Antibody Fv design against a sugar diacid recognition domain-containing protein

The target is a sugar diacid recognition domain-containing protein from Desulfofundulus.

Target sequence: MELRLDVARQITEFIYQETGHHTIVCDRTGTIIADSAEARLGTVHKGARTILTSPVDEYSVTSEEAAASGGTMKEGFNLAIKVNGEKIGTFGIAGC

Starting Fv, numbered sequentially along each chain: VH: EVQLQQSGAELVKPGASVKLSCTASGFVFKYNSMHWVKQRPEQGLEWIGRIYPGDGDTKYDPKFQGKATITADTSSNAAYLQLSSLTSEDTAVYFCARRDDESYYWGQGTLVTVSS VL: DIVLTQSPASLAVSLGQRATISCRASESLTRHGRKNLHWYQQKPGQPPKLLIYRASNLASGIPTRFSGSGSRTDFTLTINPVEADDVATYYCQQFSMNSSAFGGGTKLEIK

All structures and binding effects described here are computed predictions, and none has been measured.

Step 1. Mutating heavy-chain E to Y at position 102 is computed to be favorable, and the variant replaces the starting design as the reference, the best design so far. Neither side chain touches the target steadily, so the effect is probably indirect. Heavy-chain R99 now packs against target E38 and hydrogen-bonds to the target S36 backbone, and light-chain R31 gains a hydrogen bond to target Q17. Light-chain M97 and N98 lose contact with target S36 and E13, respectively.

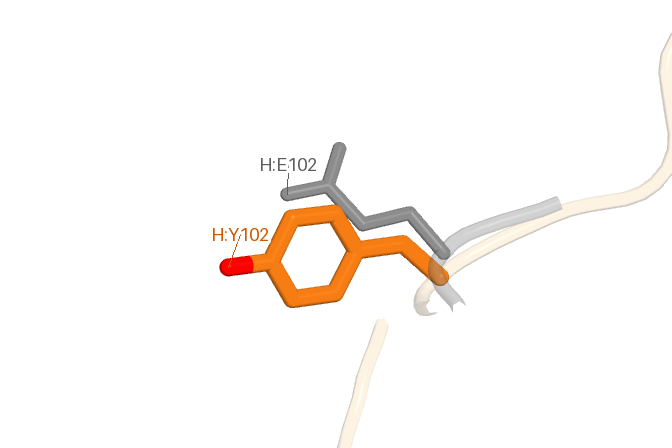
Heavy-chain E to Y at position 102, with the old side chain gray, the new one orange, and no target residue (blue in other close-ups) near enough to draw. Each close-up shows one of several predicted models, with close polar atoms joined by dashes; the text counts only contacts that most of the models share.

Step 2. With light-chain H to F at position 32, in CDR-L1, the rank is essentially unchanged and the reference stays. F keeps the packing on target E18, T19 and G20 but cannot make the histidine's hydrogen bonds to the backbone of target Q17 and E18. Those bonds appear dispensable.

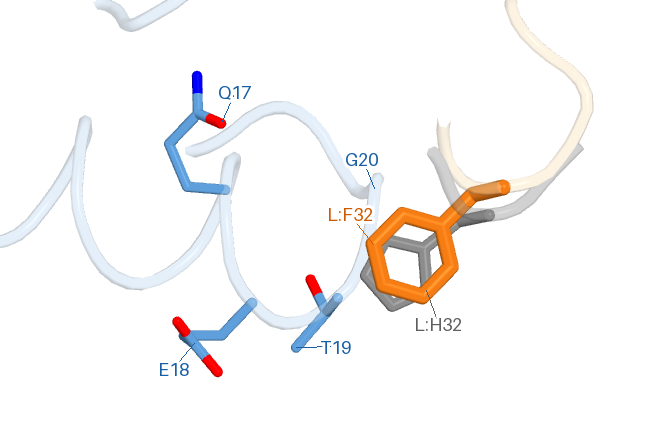
Light-chain H to F at position 32, beside target Q17, E18, T19 and G20.

Step 3. Heavy-chain Y to T at position 31, together with heavy-chain R to H at position 99, ranks far lower, and no reliable complex is predicted. In the reference, Y31 covers a largely hydrophobic patch of target L5, I33, L41 and G42, while R99 engages target S36 and E38. Both replacements are shorter and may fail to reach, but their effects cannot be separated.

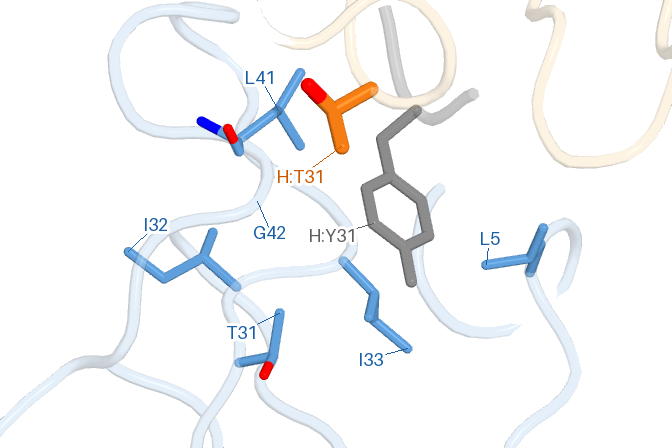
Heavy-chain Y to T at position 31, overlaid on the reference pose near target L5, I33, L41 and G42.

Step 4. Heavy-chain D to Q at position 55, in CDR-H2, gives a poorer predicted binder. D55 packs on target L5 and forms a salt bridge with target R9, although it lies near the like-charged target D6. Q keeps the packing and makes a hydrogen bond to R9. The lost charge pairing seems to outweigh any relief from repulsion.

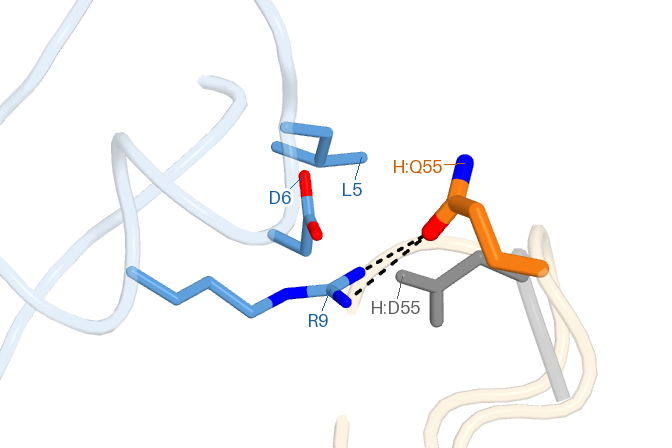
Heavy-chain D to Q at position 55, with target L5, D6 and R9.

Step 5. The combination of heavy-chain D to L at position 101 and light-chain M to F at position 97 ranks worse. L101 keeps the backbone hydrogen bond and packing with target A37 but loses the aspartate's hydrogen bond and packing with target H22. F97 stays on target E13, leaves R9 and reaches Y16, Q17 and S36. Elsewhere, heavy-chain R98 loses its bond to the target E38 backbone. Either mutation could be responsible.

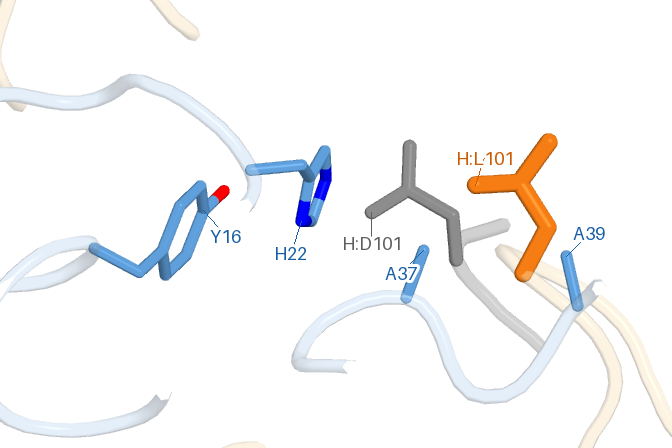
Heavy-chain D to L at position 101, near target Y16, H22, A37 and A39.

Step 6. Heavy-chain D to P at position 55 is computed to be strongly unfavorable. P packs on target L5 and D6 but offers target R9 neither a charge nor a side-chain hydrogen bond. Its ring may also distort the loop.

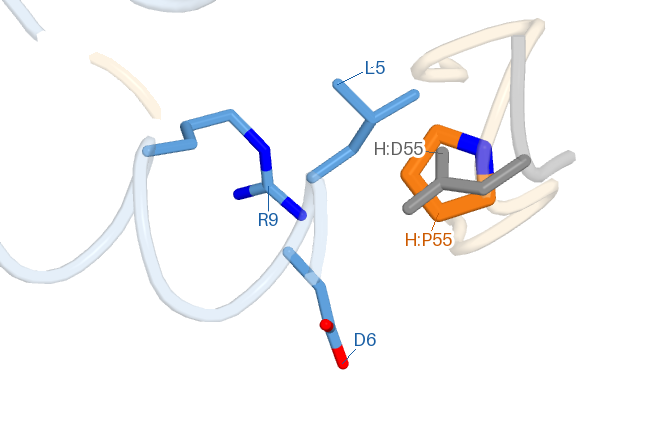
Heavy-chain D to P at position 55, beside target L5, D6 and R9.

Step 7. Two heavy-chain mutations, N to Q at position 32 and D to F at position 101, leave the rank about level and are not kept. Q32 retains the packing on target L41 and adds hydrogen bonds to target E38. F101 gives up the hydrogen bond to target H22 but still packs there, keeps the target A37 contacts and reaches A39. Heavy-chain Y102 gains hydrogen bonds to target Y16 and H22, while light-chain bonds to target Q17 disappear. Gains and losses may cancel.

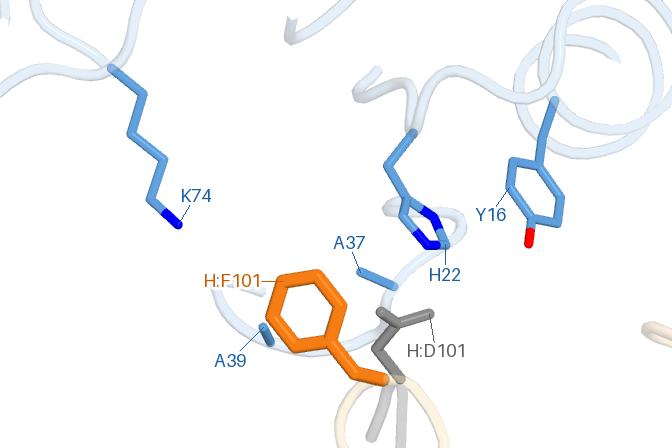
Heavy-chain D to F at position 101, with target Y16, H22, A37, A39 and K74.

Step 8. A variant with heavy-chain Y to R at position 52 and light-chain R to Q at position 31 is predicted to bind much more weakly. Y52 packs on target R9 and E38 and hydrogen-bonds to E38. R52 forms salt bridges with target E13 and E38, but puts a positive charge beside R9, and heavy-chain S33 loses its backbone bond to E38. Light-chain Q31 drops the hydrogen bond to target Q17. The new salt bridges apparently fail to compensate, though neither mutation can be blamed alone.

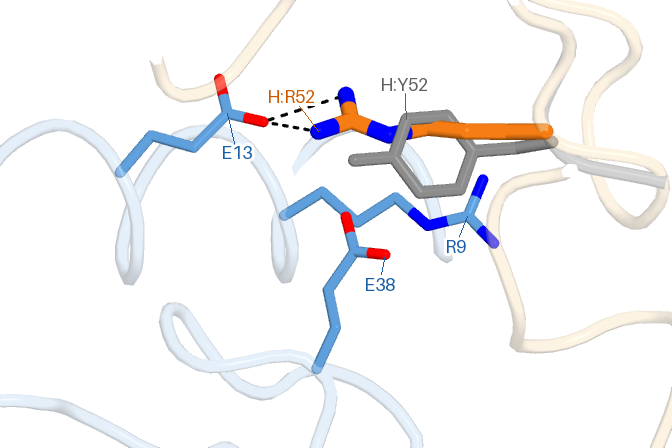
Heavy-chain Y to R at position 52, among target R9, E13 and E38.

Step 9. Light-chain H to K at position 32 ranks about the same, leaving the reference in place. Like F, K packs on target E18, T19 and G20 without the histidine's bonds to the target backbone. This position seems to accept quite different side chains that cover the same surface.

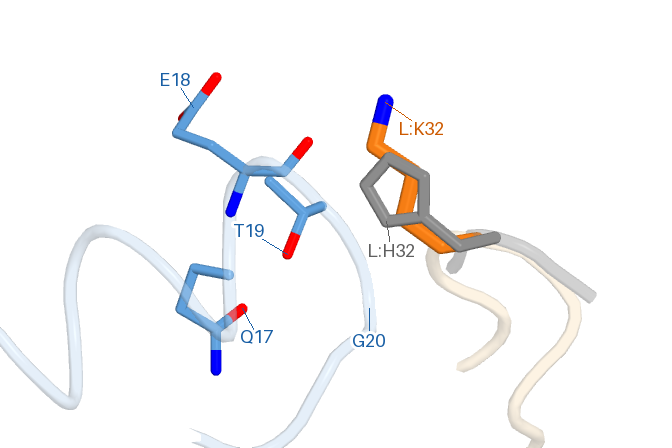
Light-chain H to K at position 32, next to target Q17, E18, T19 and G20.

Step 10. Heavy-chain S to N at position 33, in CDR-H1, ranks far worse, and the prediction finds no convincing binding mode. S33 hydrogen-bonds to target E38 through both its backbone and its hydroxyl. N is also polar but is larger, which suggests that this site has little spare room.

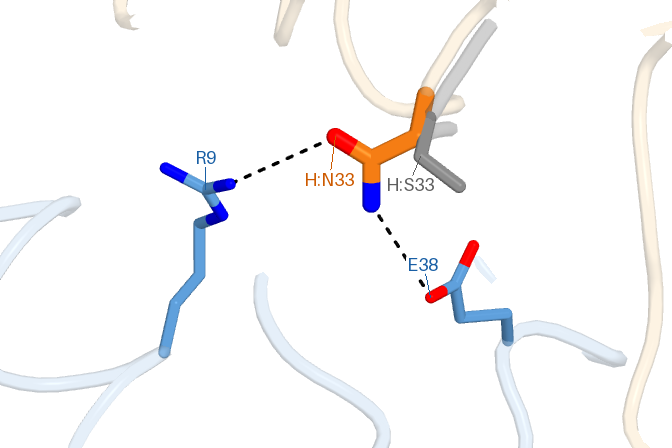
Heavy-chain S to N at position 33, near target R9 and E38.

Step 11. Changing heavy-chain D to E at position 57 is computed to be roughly neutral and is not carried forward. Both acids form a salt bridge with target R9, whose flexible side chain can presumably accommodate the extra length.

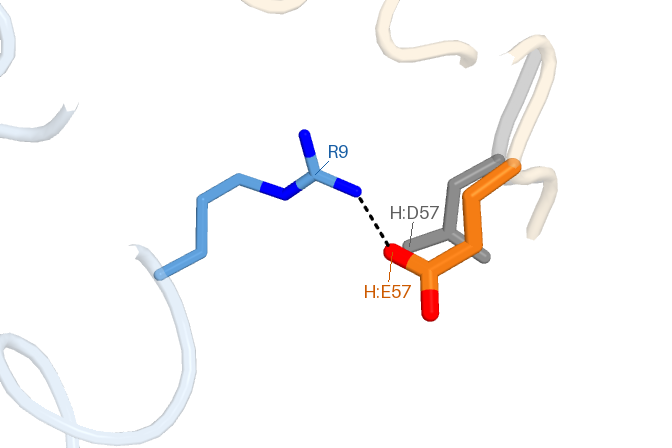
Heavy-chain D to E at position 57, with target R9.

Step 12. Heavy-chain Y to D at position 52 makes a far poorer predicted binder, with no dependable placement on the target. An acid might seem to suit target R9, but it removes the ring that packs on R9 and E38 and would bring negative charge near E38. With step 8, this suggests that a neutral aromatic fits best between these opposite charges.

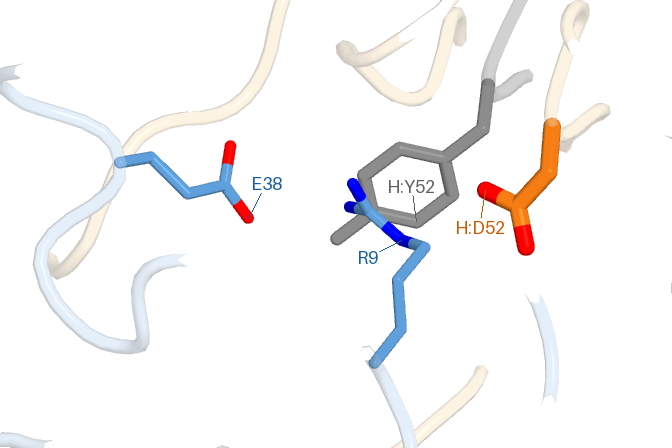
Heavy-chain Y to D at position 52, shown with target R9 and E38.

Step 13. Heavy-chain Y to M at position 31 ranks lower. M still packs on target L5, I33 and L41 but misses G42, and heavy-chain N32 and D101 lose their packing on target L41 and H22, respectively. A broad ring probably covers this patch better than a thin hydrophobic chain.

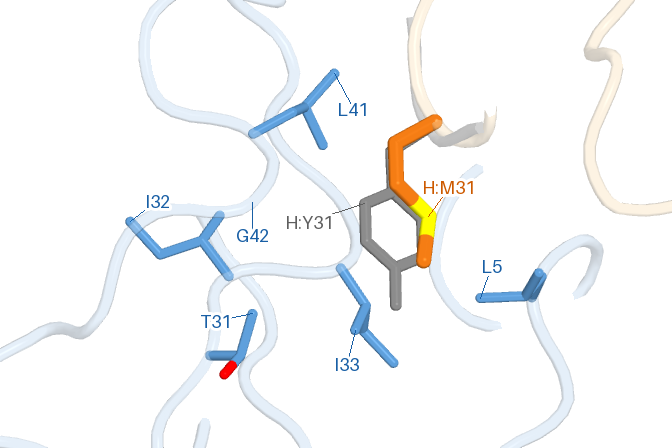
Heavy-chain Y to M at position 31, against target L5, I33, L41 and G42.

Step 14. With heavy-chain D to S at position 55, the design is predicted to bind more weakly. S hydrogen-bonds to target R9 but loses the salt bridge and the packing on target L5. As with Q, a neutral partner appears to serve R9 less well than an acid.

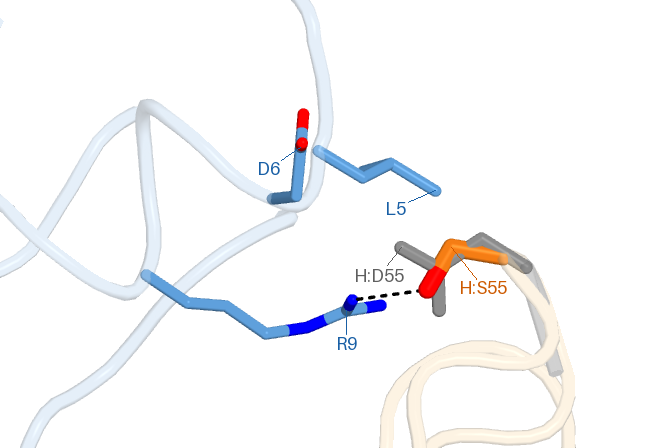
Heavy-chain D to S at position 55, near target L5, D6 and R9.

Step 15. Heavy-chain D to N at position 55 ranks much lower. N has nearly the same shape, packs on target L5 and hydrogen-bonds to target R9, so the missing charge is the likely cause. Heavy-chain D57 also loses its salt bridge to R9, which may explain why N fares worse than Q or S.

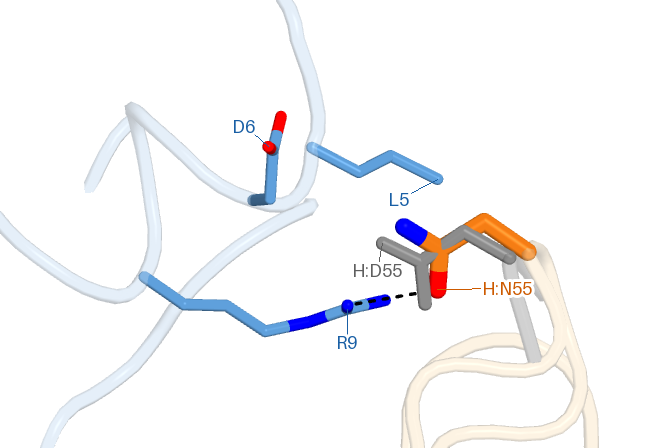
Heavy-chain D to N at position 55, alongside target L5, D6 and R9.

Step 16. Pairing heavy-chain S to F at position 33 with heavy-chain D to I at position 101 is computed to be highly unfavorable and yields no trustworthy complex. The mutations remove the side chains that hydrogen-bond to target E38 and H22. Step 10 makes crowding at position 33 a plausible cause, but the contribution of I101 is unknown.

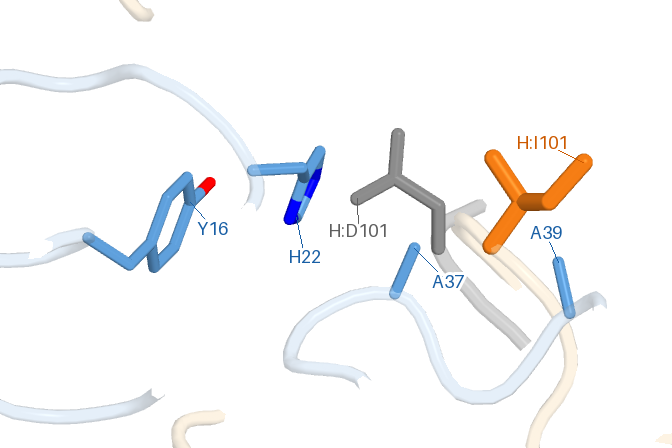
Heavy-chain D to I at position 101, overlaid on the reference pose near target Y16, H22, A37 and A39.

Step 17. Heavy-chain N to D at position 32, combined with heavy-chain R to L at position 98, ranks far worse. Where N32 packs on target L41, D32 only grazes L41 and E38. L98 makes no steady contact, losing the arginine's bond to the target E38 backbone. Heavy-chain S33 also loses its hydrogen bonds to E38, although heavy-chain R99 gains a salt bridge there. Adding an acid and removing a base near E38 may unsettle this network, but neither mutation is tested alone.

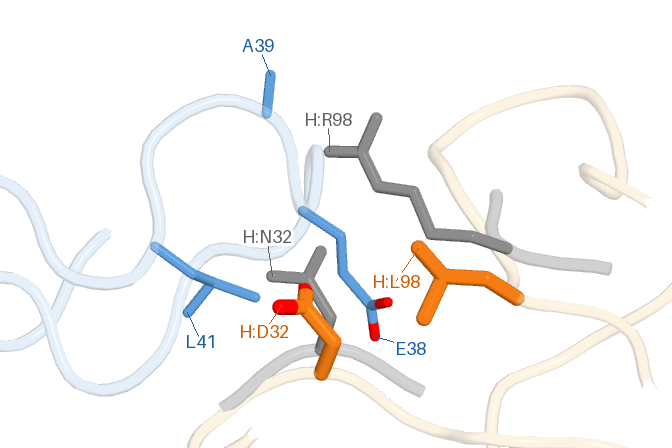
Heavy-chain N to D at position 32 and R to L at position 98, with target E38, A39 and L41.

Step 18. Heavy-chain V to A at position 28 and heavy-chain N to A at position 32 together give a better predicted binder, which becomes the reference. A28 packs on target L41, whereas V28 lies against target G42. A32 trades the asparagine's packing on L41 for only slight contact with L41 and target E38, and heavy-chain Y52 stops packing on E38 but keeps its hydrogen bond. These contacts do not explain the gain, and neither alanine can be credited separately.

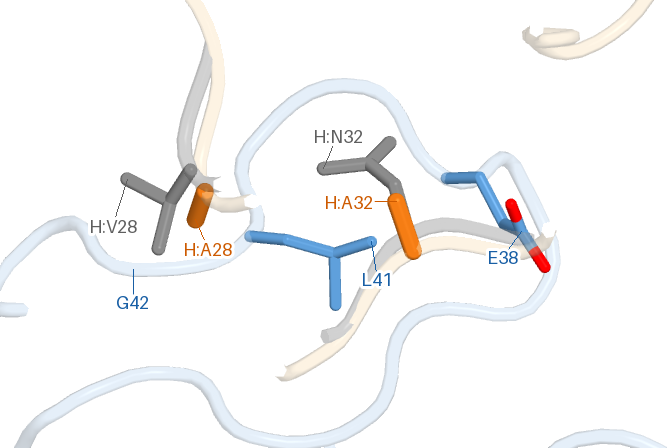
Heavy-chain V to A at position 28 and N to A at position 32, with target E38, L41 and G42.

The best design overall carries three heavy-chain mutations: E to Y at position 102, V to A at position 28 and N to A at position 32. It ranks far higher than the starting design, and its interface is predicted with confidence.

Final sequence: VH: EVQLQQSGAELVKPGASVKLSCTASGFAFKYASMHWVKQRPEQGLEWIGRIYPGDGDTKYDPKFQGKATITADTSSNAAYLQLSSLTSEDTAVYFCARRDDYSYYWGQGTLVTVSS VL: DIVLTQSPASLAVSLGQRATISCRASESLTRHGRKNLHWYQQKPGQPPKLLIYRASNLASGIPTRFSGSGSRTDFTLTINPVEADDVATYYCQQFSMNSSAFGGGTKLEIK

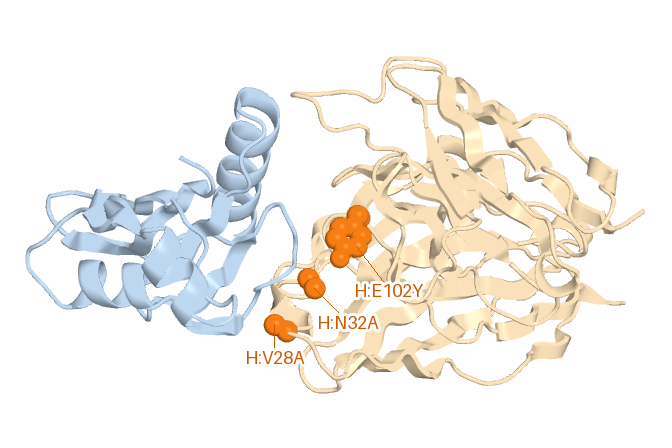
The final complex, with the target pale blue, the binder pale orange and the side chains that differ from the start as orange spheres.

The predictions favor an interface built around target E38, R9 and the L5, I33, L41 and G42 patch. E38 is best served by a small hydroxyl at heavy-chain 33 and a tyrosine at heavy-chain 52. Heavy-chain R98 and R99 hold the same target loop and are worth keeping, although each is mutated only in a pair. Target R9 favors acids, with D at heavy-chain 55 and either D or E at 57. The hydrophobic patch favors the broad ring of heavy-chain Y31.

There is more freedom elsewhere. Heavy-chain 101 keeps its backbone bond to target A37 with D, L or F, and light-chain 32 accepts H, F or K. The predictions also favor Y at heavy-chain 102 and the alanine pair at heavy-chain 28 and 32, for reasons the direct contacts leave open. On the heavy chain, they argue against enlarging position 33, charging position 52, neutralizing position 55 or removing the ring at position 31.